The binder covered a patch of the Defective in cullin neddylation protein from Pentapetalae where helices presented valine, leucine, methionine and tryptophan side chains, bordered by polar loops and acidic residues.

The target sequence was: MMRRSAYASKKTGQPNSTNPISCSPSDIFRTASSKASSKEMERIDNLFYSFANRSSGMIDPEGIETLCSDMEVDHTDVRILMLAWKMKAEKQGYFTLEEWRRGLKALRVDTVSKLRKALPELEKEVEISELLAT

The starting design, a 77-residue minibinder, faced this patch with its second and third helices: GAAEVQRAFENLVKGFDDLIKEVSDNPEITKQLKLMKAFLRKRMSEATDLAEKAKLIGMFGNIVPALRSKYDRLQAQ

A model of the two together, with the target as the first chain:
Amino acid sequence: MMRRSAYASKKTGQPNSTNPISCSPSDIFRTASSKASSKEMERIDNLFYSFANRSSGMIDPEGIETLCSDMEVDHTDVRILMLAWKMKAEKQGYFTLEEWRRGLKALRVDTVSKLRKALPELEKEVEISELLAT
Amino acid sequence: GAAEVQRAFENLVKGFDDLIKEVSDNPEITKQLKLMKAFLRKRMSEATDLAEKAKLIGMFGNIVPALRSKYDRLQAQ
Repeated sequence: MMRRSAYASKKTGQPNSTNPISCSPSDIFRTASSKASSKEMERIDNLFYSFANRSSGMIDPEGIETLCSDMEVDHTDVRILMLAWKMKAEKQGYFTLEEWRRGLKALRVDTVSKLRKALPELEKEVEISELLAT
Repeated sequence: GAAEVQRAFENLVKGFDDLIKEVSDNPEITKQLKLMKAFLRKRMSEATDLAEKAKLIGMFGNIVPALRSKYDRLQAQ
């Protein structure tokens, strides 16, 4: 029998008419670590698409300005540049989905609020590196 | 070569230091300039070839006018 919603099929003990069937078995990866990573990645992806330009499939300068507004920082804030470098962004003023995934996963961030709170940590990383250089 | 890149880097750092002095009455912009300088130094220390270093110098040089413009806007408020 197929695995479509089977683990949470309508035949399981709560056949709510709103179809609250959890698609938790639909998570692609089964290990606890892989599943937790997939959920975080799903949130990271959703956040990306809330800022991305649909035509290009990338976050562009307008999207970055919206992100900055949501974080309540000026888009010229140096920490935005630090973020772009952390993501290893190829094109100035743009983020691809892959760059976004890599950067936010490295920061352990999946919401705008968490991203805003990570900005001081980027500052500290740079300041500590400065102190350790002769 | 390497000497030319090092000289360009030192000139860029001096440019940051000069701007920091010019905007010393604005602690927020001063902090941003100091962070930018520290970030440049970190990236330069991590770079291993001259082409990468030259690109960093160009990029950070382009950012300096943006921070100066931010200072000018804040002074107009």

All structures and changes in binding described here came from computation, not from measurement. Each mutant was made from, and compared with, the best design up to that point, called the reference.

K70→T was predicted to bind worse. On binder helix 3, the lysine had only grazed target loop residues D74 and T76, and the mutant could not be placed reliably on the target. The long, positive side chain may have offered an attraction to D74 that threonine could not.

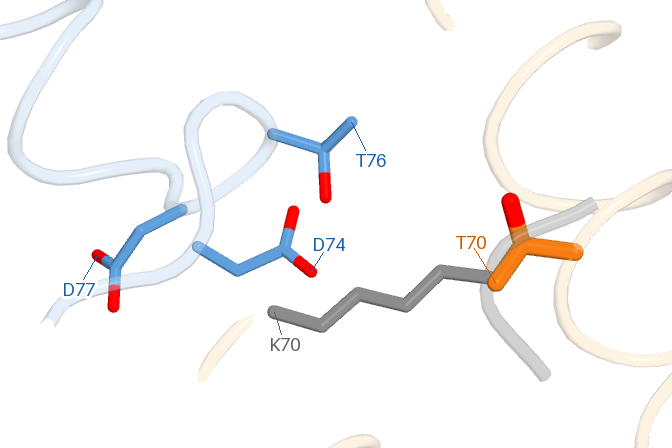
K70→T overlaid on the reference pose near target D74, T76 and D77, with the old side chain gray, the new one orange and target residues blue. Throughout, dashed lines are the polar contacts of just the one model drawn; the text counts only contacts that most of the models share.

With I63→L/A66→M, predicted binding was far stronger, and this mutant became the reference. On helix 3, I63 had rested against target L81, whereas leucine only brushed target L81 and Q92. Methionine just reached target T76, where alanine had lacked a steady partner, and binder M36 lost target L81. These light contacts did not explain so large a gain.

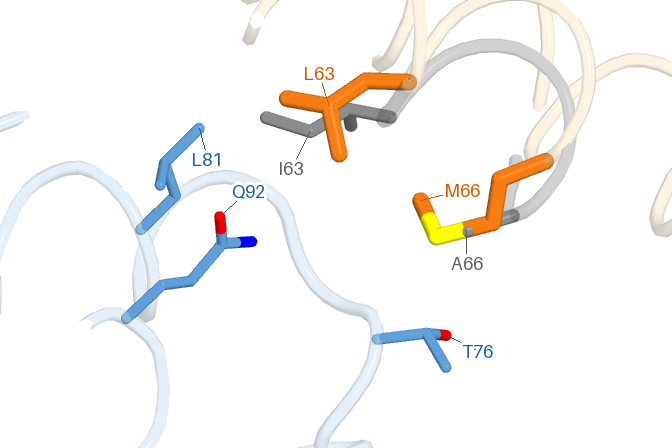
I63→L/A66→M beside target T76, L81 and Q92.

R43→F, on helix 2, was expected to hurt. Arginine had lain against target W85, and phenylalanine touched both W85 and M82. However, binder F39 lost target L81 and W85, and binder L35 lost target M82, suggesting that the new ring packed at its neighbours' expense.

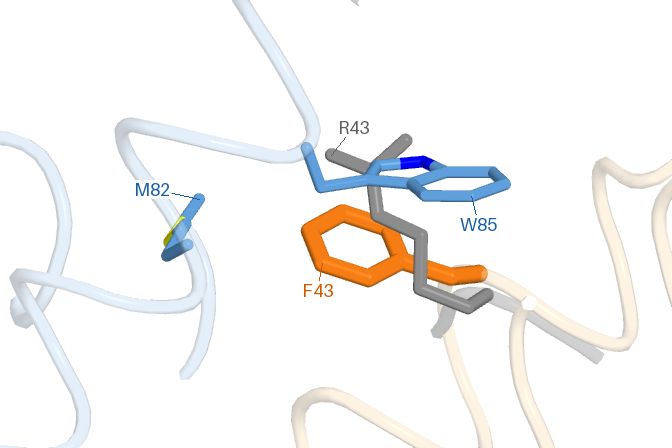
R43→F with target M82 and W85.

The K31→L/F39→G/L63→I mutant was predicted to bind far worse, and no dependable model of its complex emerged. It removed two helix 2 features: the salt bridge from K31 to target E123, and the F39 ring that sat among target L81, M82, W85 and V126. Glycine fills no space and favors helices poorly, making it a plausible culprit, though it was not tested alone.

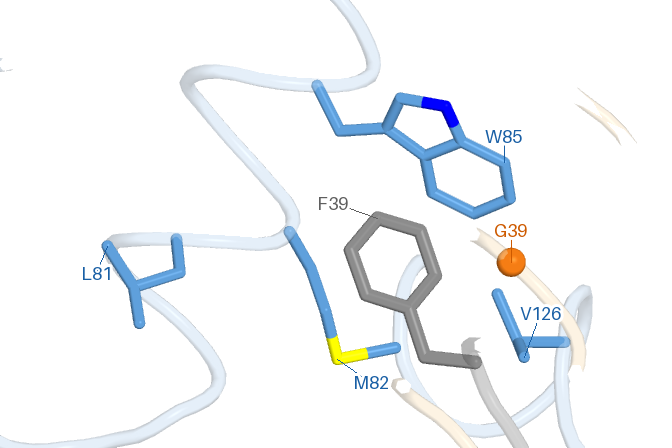
F39→G among target L81, M82, W85 and V126.

Q32→R/F39→I/K42→L, all on helix 2, weakened predicted binding. Glutamine had hydrogen-bonded to the backbone of target V78, whereas arginine brought a positive charge near target R79. Isoleucine kept most partners of F39 but missed target W85, and leucine reached W85 while giving up the salt bridge from K42 to target E125. New polar contacts elsewhere apparently did not compensate.

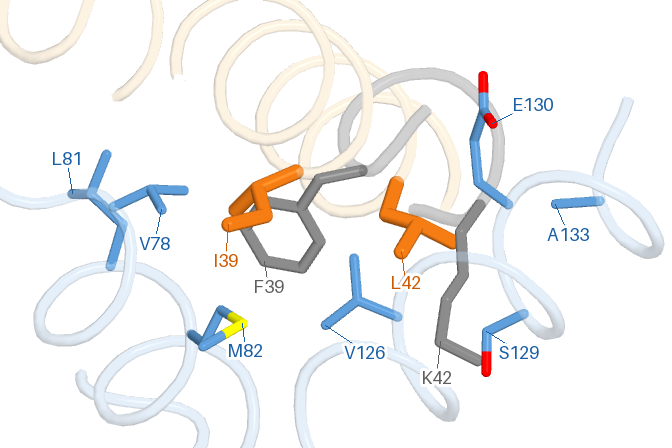
F39→I/K42→L near target L81, M82, V126, S129 and E130.

For F39→M/R43→F/M66→H, predicted binding was much weaker. Position 39 exchanged target W85 for V78, F43 again spanned target M82 and W85, and histidine skimmed target T76 as methionine had. Binder Q32 also lost its hydrogen bond to the target backbone. The rearranged packing along helix 2 may have been responsible, but the three effects could not be separated.

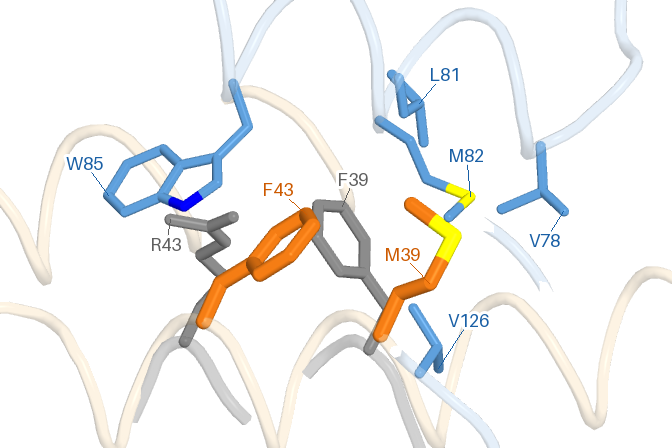
F39→M/R43→F with target V78, L81, M82, W85 and V126.

F39→E was expected to hurt greatly, and the mutant had no convincing bound arrangement. A carboxylate replaced the ring that had nestled among target L81, M82, W85 and V126. Burying a charge among such nonpolar side chains is costly, which probably compounded the loss of aromatic packing.

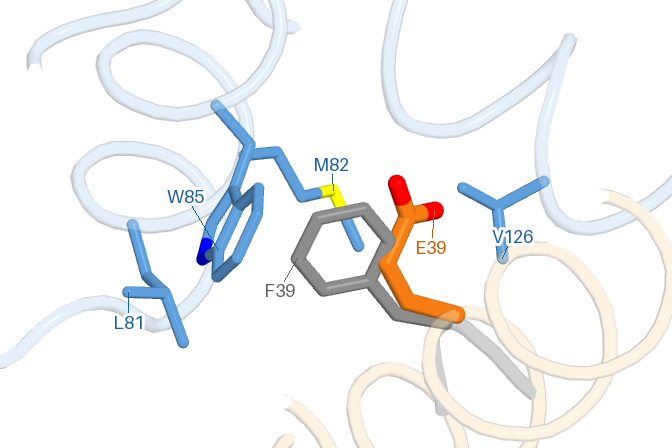
F39→E overlaid on the reference pose among target L81, M82, W85 and V126.

The K70→H mutant was predicted to bind much worse. In this reference, lysine hydrogen-bonded to target T76, while histidine made only glancing contact with target D74 and T76. Like threonine, histidine is shorter than lysine and usually neutral, so this loop seemed to prefer reach and positive charge.

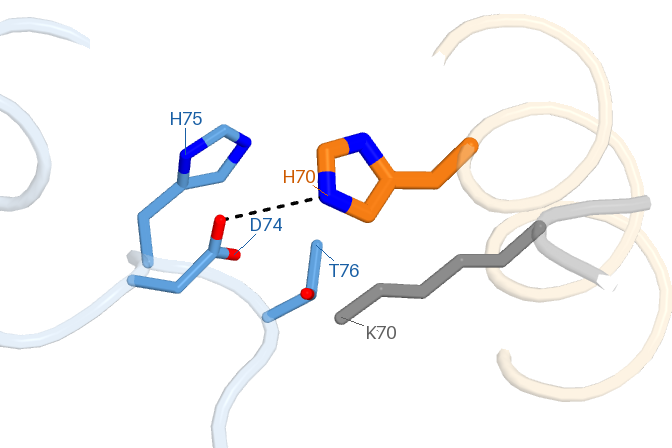
K70→H beside target D74, H75 and T76.

L35→E/L56→K made predicted binding far weaker and left the binder's placement uncertain. L35, on helix 2, had fitted against target V78, M82, E123 and V126, while L56, on helix 3, had no steady partner. An acid in a largely nonpolar site beside target E123 was the likelier problem, although the lysine may have contributed.

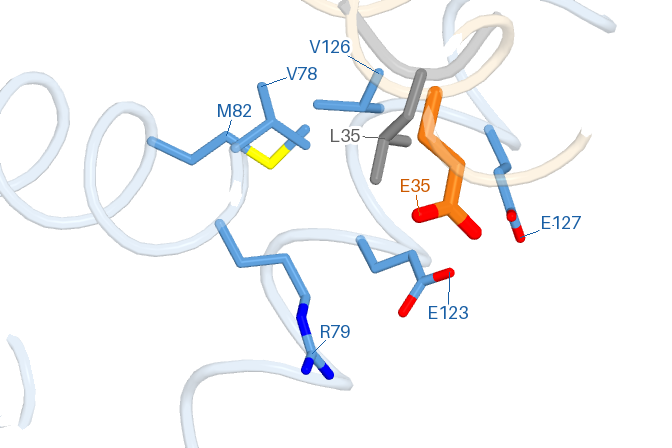
L35→E overlaid on the reference pose near target V78, M82, E123 and V126.

R43→E was expected to help, and it was carried forward. Glutamate lay against target W85 as arginine had, but added a hydrogen bond to it. A carboxylate suits the indole NH of tryptophan, which may explain the gain. Nearby contacts also shifted: binder L35 moved from target V78 to R79, and binder Q32 released target D77 and the V78 backbone.

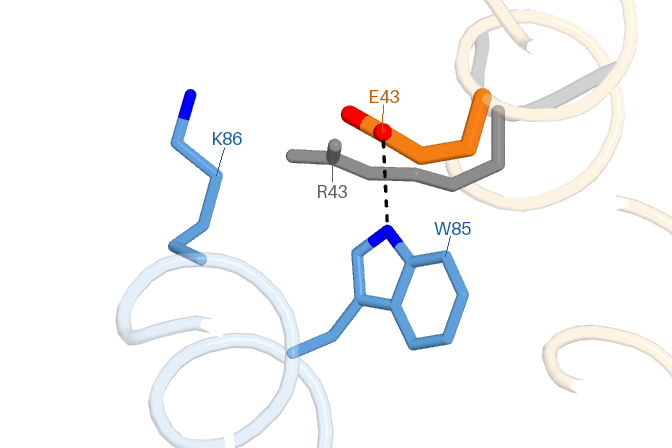
R43→E with target W85 and K86.

F16→I strengthened predicted binding and joined the reference. Neither side chain at this helix 1 position made steady contact with the target, so the effect was presumably indirect, perhaps through the binder's own packing. Binder Q32 and L35 regained their contacts with target V78, and binder F60 reached target M82, although binder K70 lost its hydrogen bond to target T76.

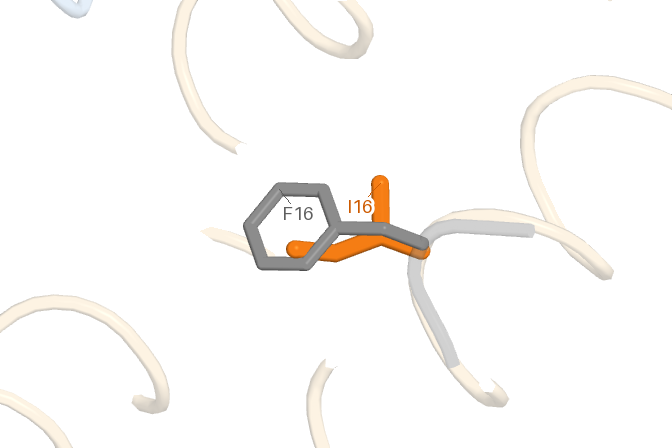
F16→I, with no target residue close enough to draw.

M36→L left predicted binding essentially unchanged and was not kept. On helix 2, methionine had touched target V78, and leucine touched target M82 instead. One hydrophobic contact appeared to stand in for another.

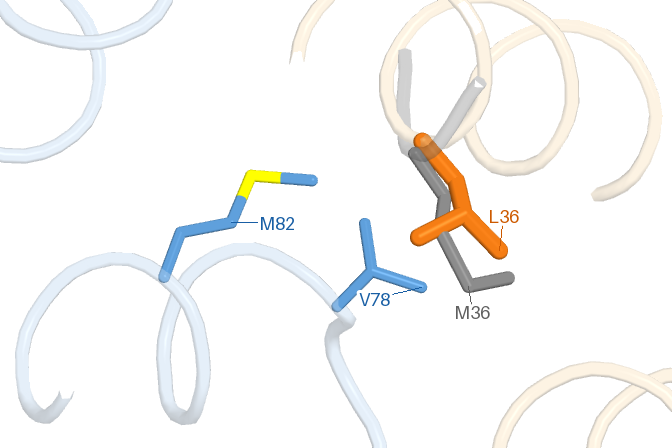
M36→L near target V78 and M82.

The combination E43→R/E52→D/M59→G was predicted to bind far worse. Arginine gave up the hydrogen bond to target W85. On helix 3, the shorter aspartate no longer reached W85, and glycine lost methionine's contacts with target W85 and Q92. All three substitutions thus withdrew an interaction from the same tryptophan, a likely reason for the size of the decline.

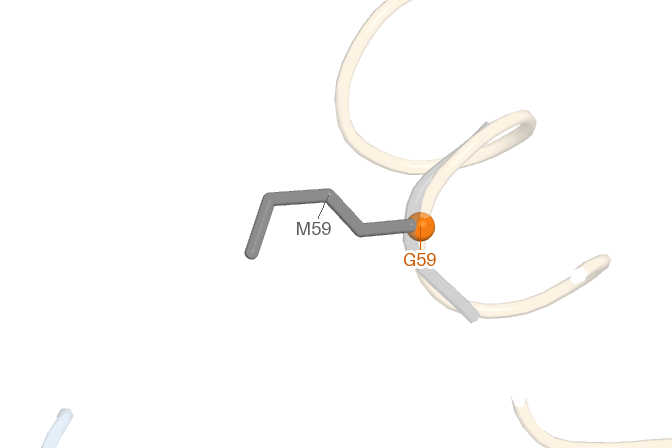
M59→G, with the old binder overlaid on the new pose and no target residue close enough to draw.

F39→M/K55→F/L63→R was expected to hurt substantially. Position 39 lost target W85. On helix 3, phenylalanine preserved the packing of K55 but not its salt bridge to target E90 or its hydrogen bonds to the backbone of target A89 and E90. Arginine traded leucine's contact with target V78 for hydrogen bonds to the backbone of target T76 and D77, which seemingly did not offset these losses.

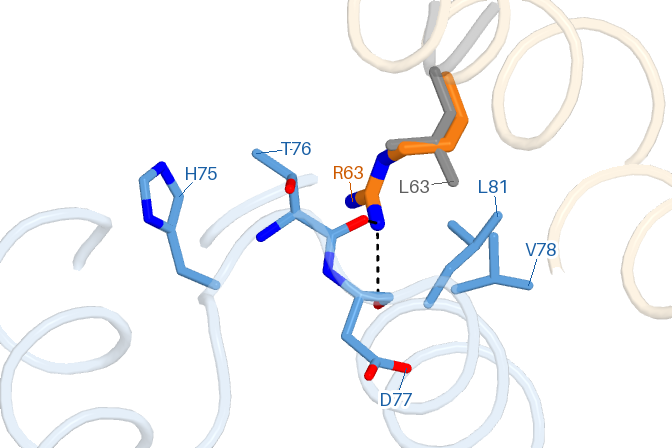
L63→R beside target T76, D77, V78 and L81.

With K31→R/E43→R/L63→Q, predicted binding was weaker. R31 maintained the salt bridge to target E123, but R43 again lacked the hydrogen bond to target W85. Glutamine bonded to the backbone of target T76 and stayed against target L81, while losing target V78. The changes at 43 and 63 were therefore the more plausible causes.

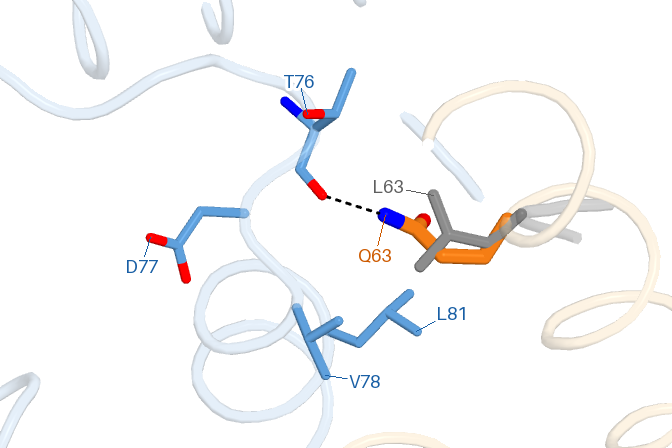
L63→Q with target T76, D77, V78 and L81.

The L56→W mutant was predicted to bind much worse. Leucine had by now settled against target W85, and tryptophan extended that contact to target L81 and A84. Yet binder E52 and K55 both lost W85, and E52 approached the like-charged target E90. The bulky ring probably displaced well-placed neighbours.

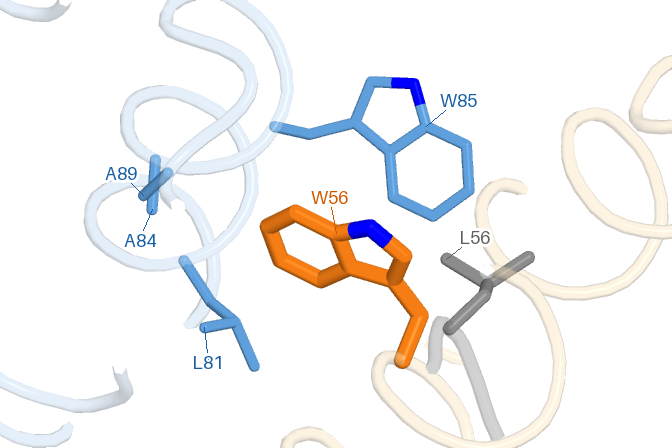
L56→W near target L81, A84, W85 and A89.

M36→A/M59→W/F60→V was expected to help and became the reference. Where methionine 59 had touched target W85 and Q92, tryptophan also covered target L81, A84 and A89 and formed a backbone hydrogen bond with Q92. Alanine retained the contact with target V78, while valine merely grazed target L81, surrendering the packing of F60 against target L81, M82 and W85. The smaller residues may have made room for the broad indole, but no mutant isolated any of the three.

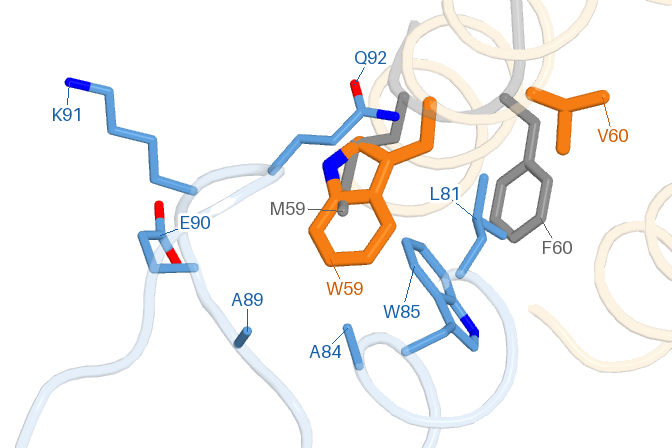
M59→W/F60→V with target L81, A84, W85, A89 and Q92.

This mutant was the best design overall. It carried F16→I/M36→A/R43→E/M59→W/F60→V/I63→L/A66→M, had a confidently modelled interface, and was predicted to bind far better than the starting design.

Its sequence was: GAAEVQRAFENLVKGIDDLIKEVSDNPEITKQLKLAKAFLRKEMSEATDLAEKAKLIGWVGNLVPMLRSKYDRLQAQ

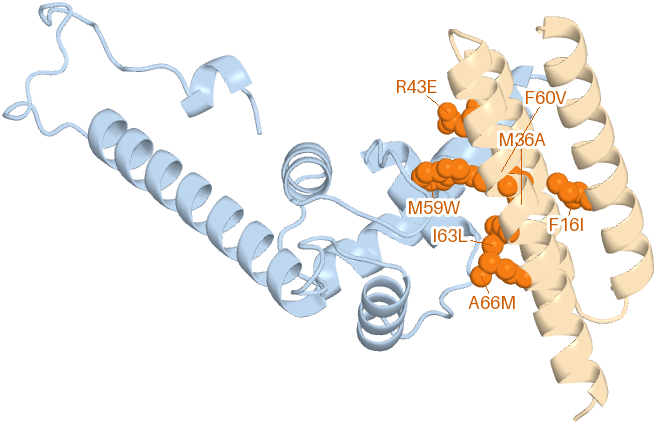
The whole final complex, with the target pale blue, the binder pale orange and side chains that differ from the start as orange spheres.

Taken together, the predictions favored a binder that covered target V78, L81, M82 and V126 with hydrophobic side chains and enclosed target W85 from two helices. On binder helix 2, this meant leucine at 35, phenylalanine at 39 and a hydrogen-bond acceptor, glutamate, at 43. On helix 3, the favored combination placed a broad aromatic residue at 59 between moderately sized leucines at 56 and 63. Around the rim, binder lysines 31, 55 and 70 met target E123, E90 and D74, respectively, while binder Q32 and N62 hydrogen-bonded to the target's V78 backbone and Q92. The predictions disfavored designs with acids at binder position 35 or 39, glycine at 39 or 59, a positive charge beside target R79, or a shorter neutral residue at 70. They also disfavored aromatic bulk at 43 or 56, where new contacts came with the loss of neighbouring ones.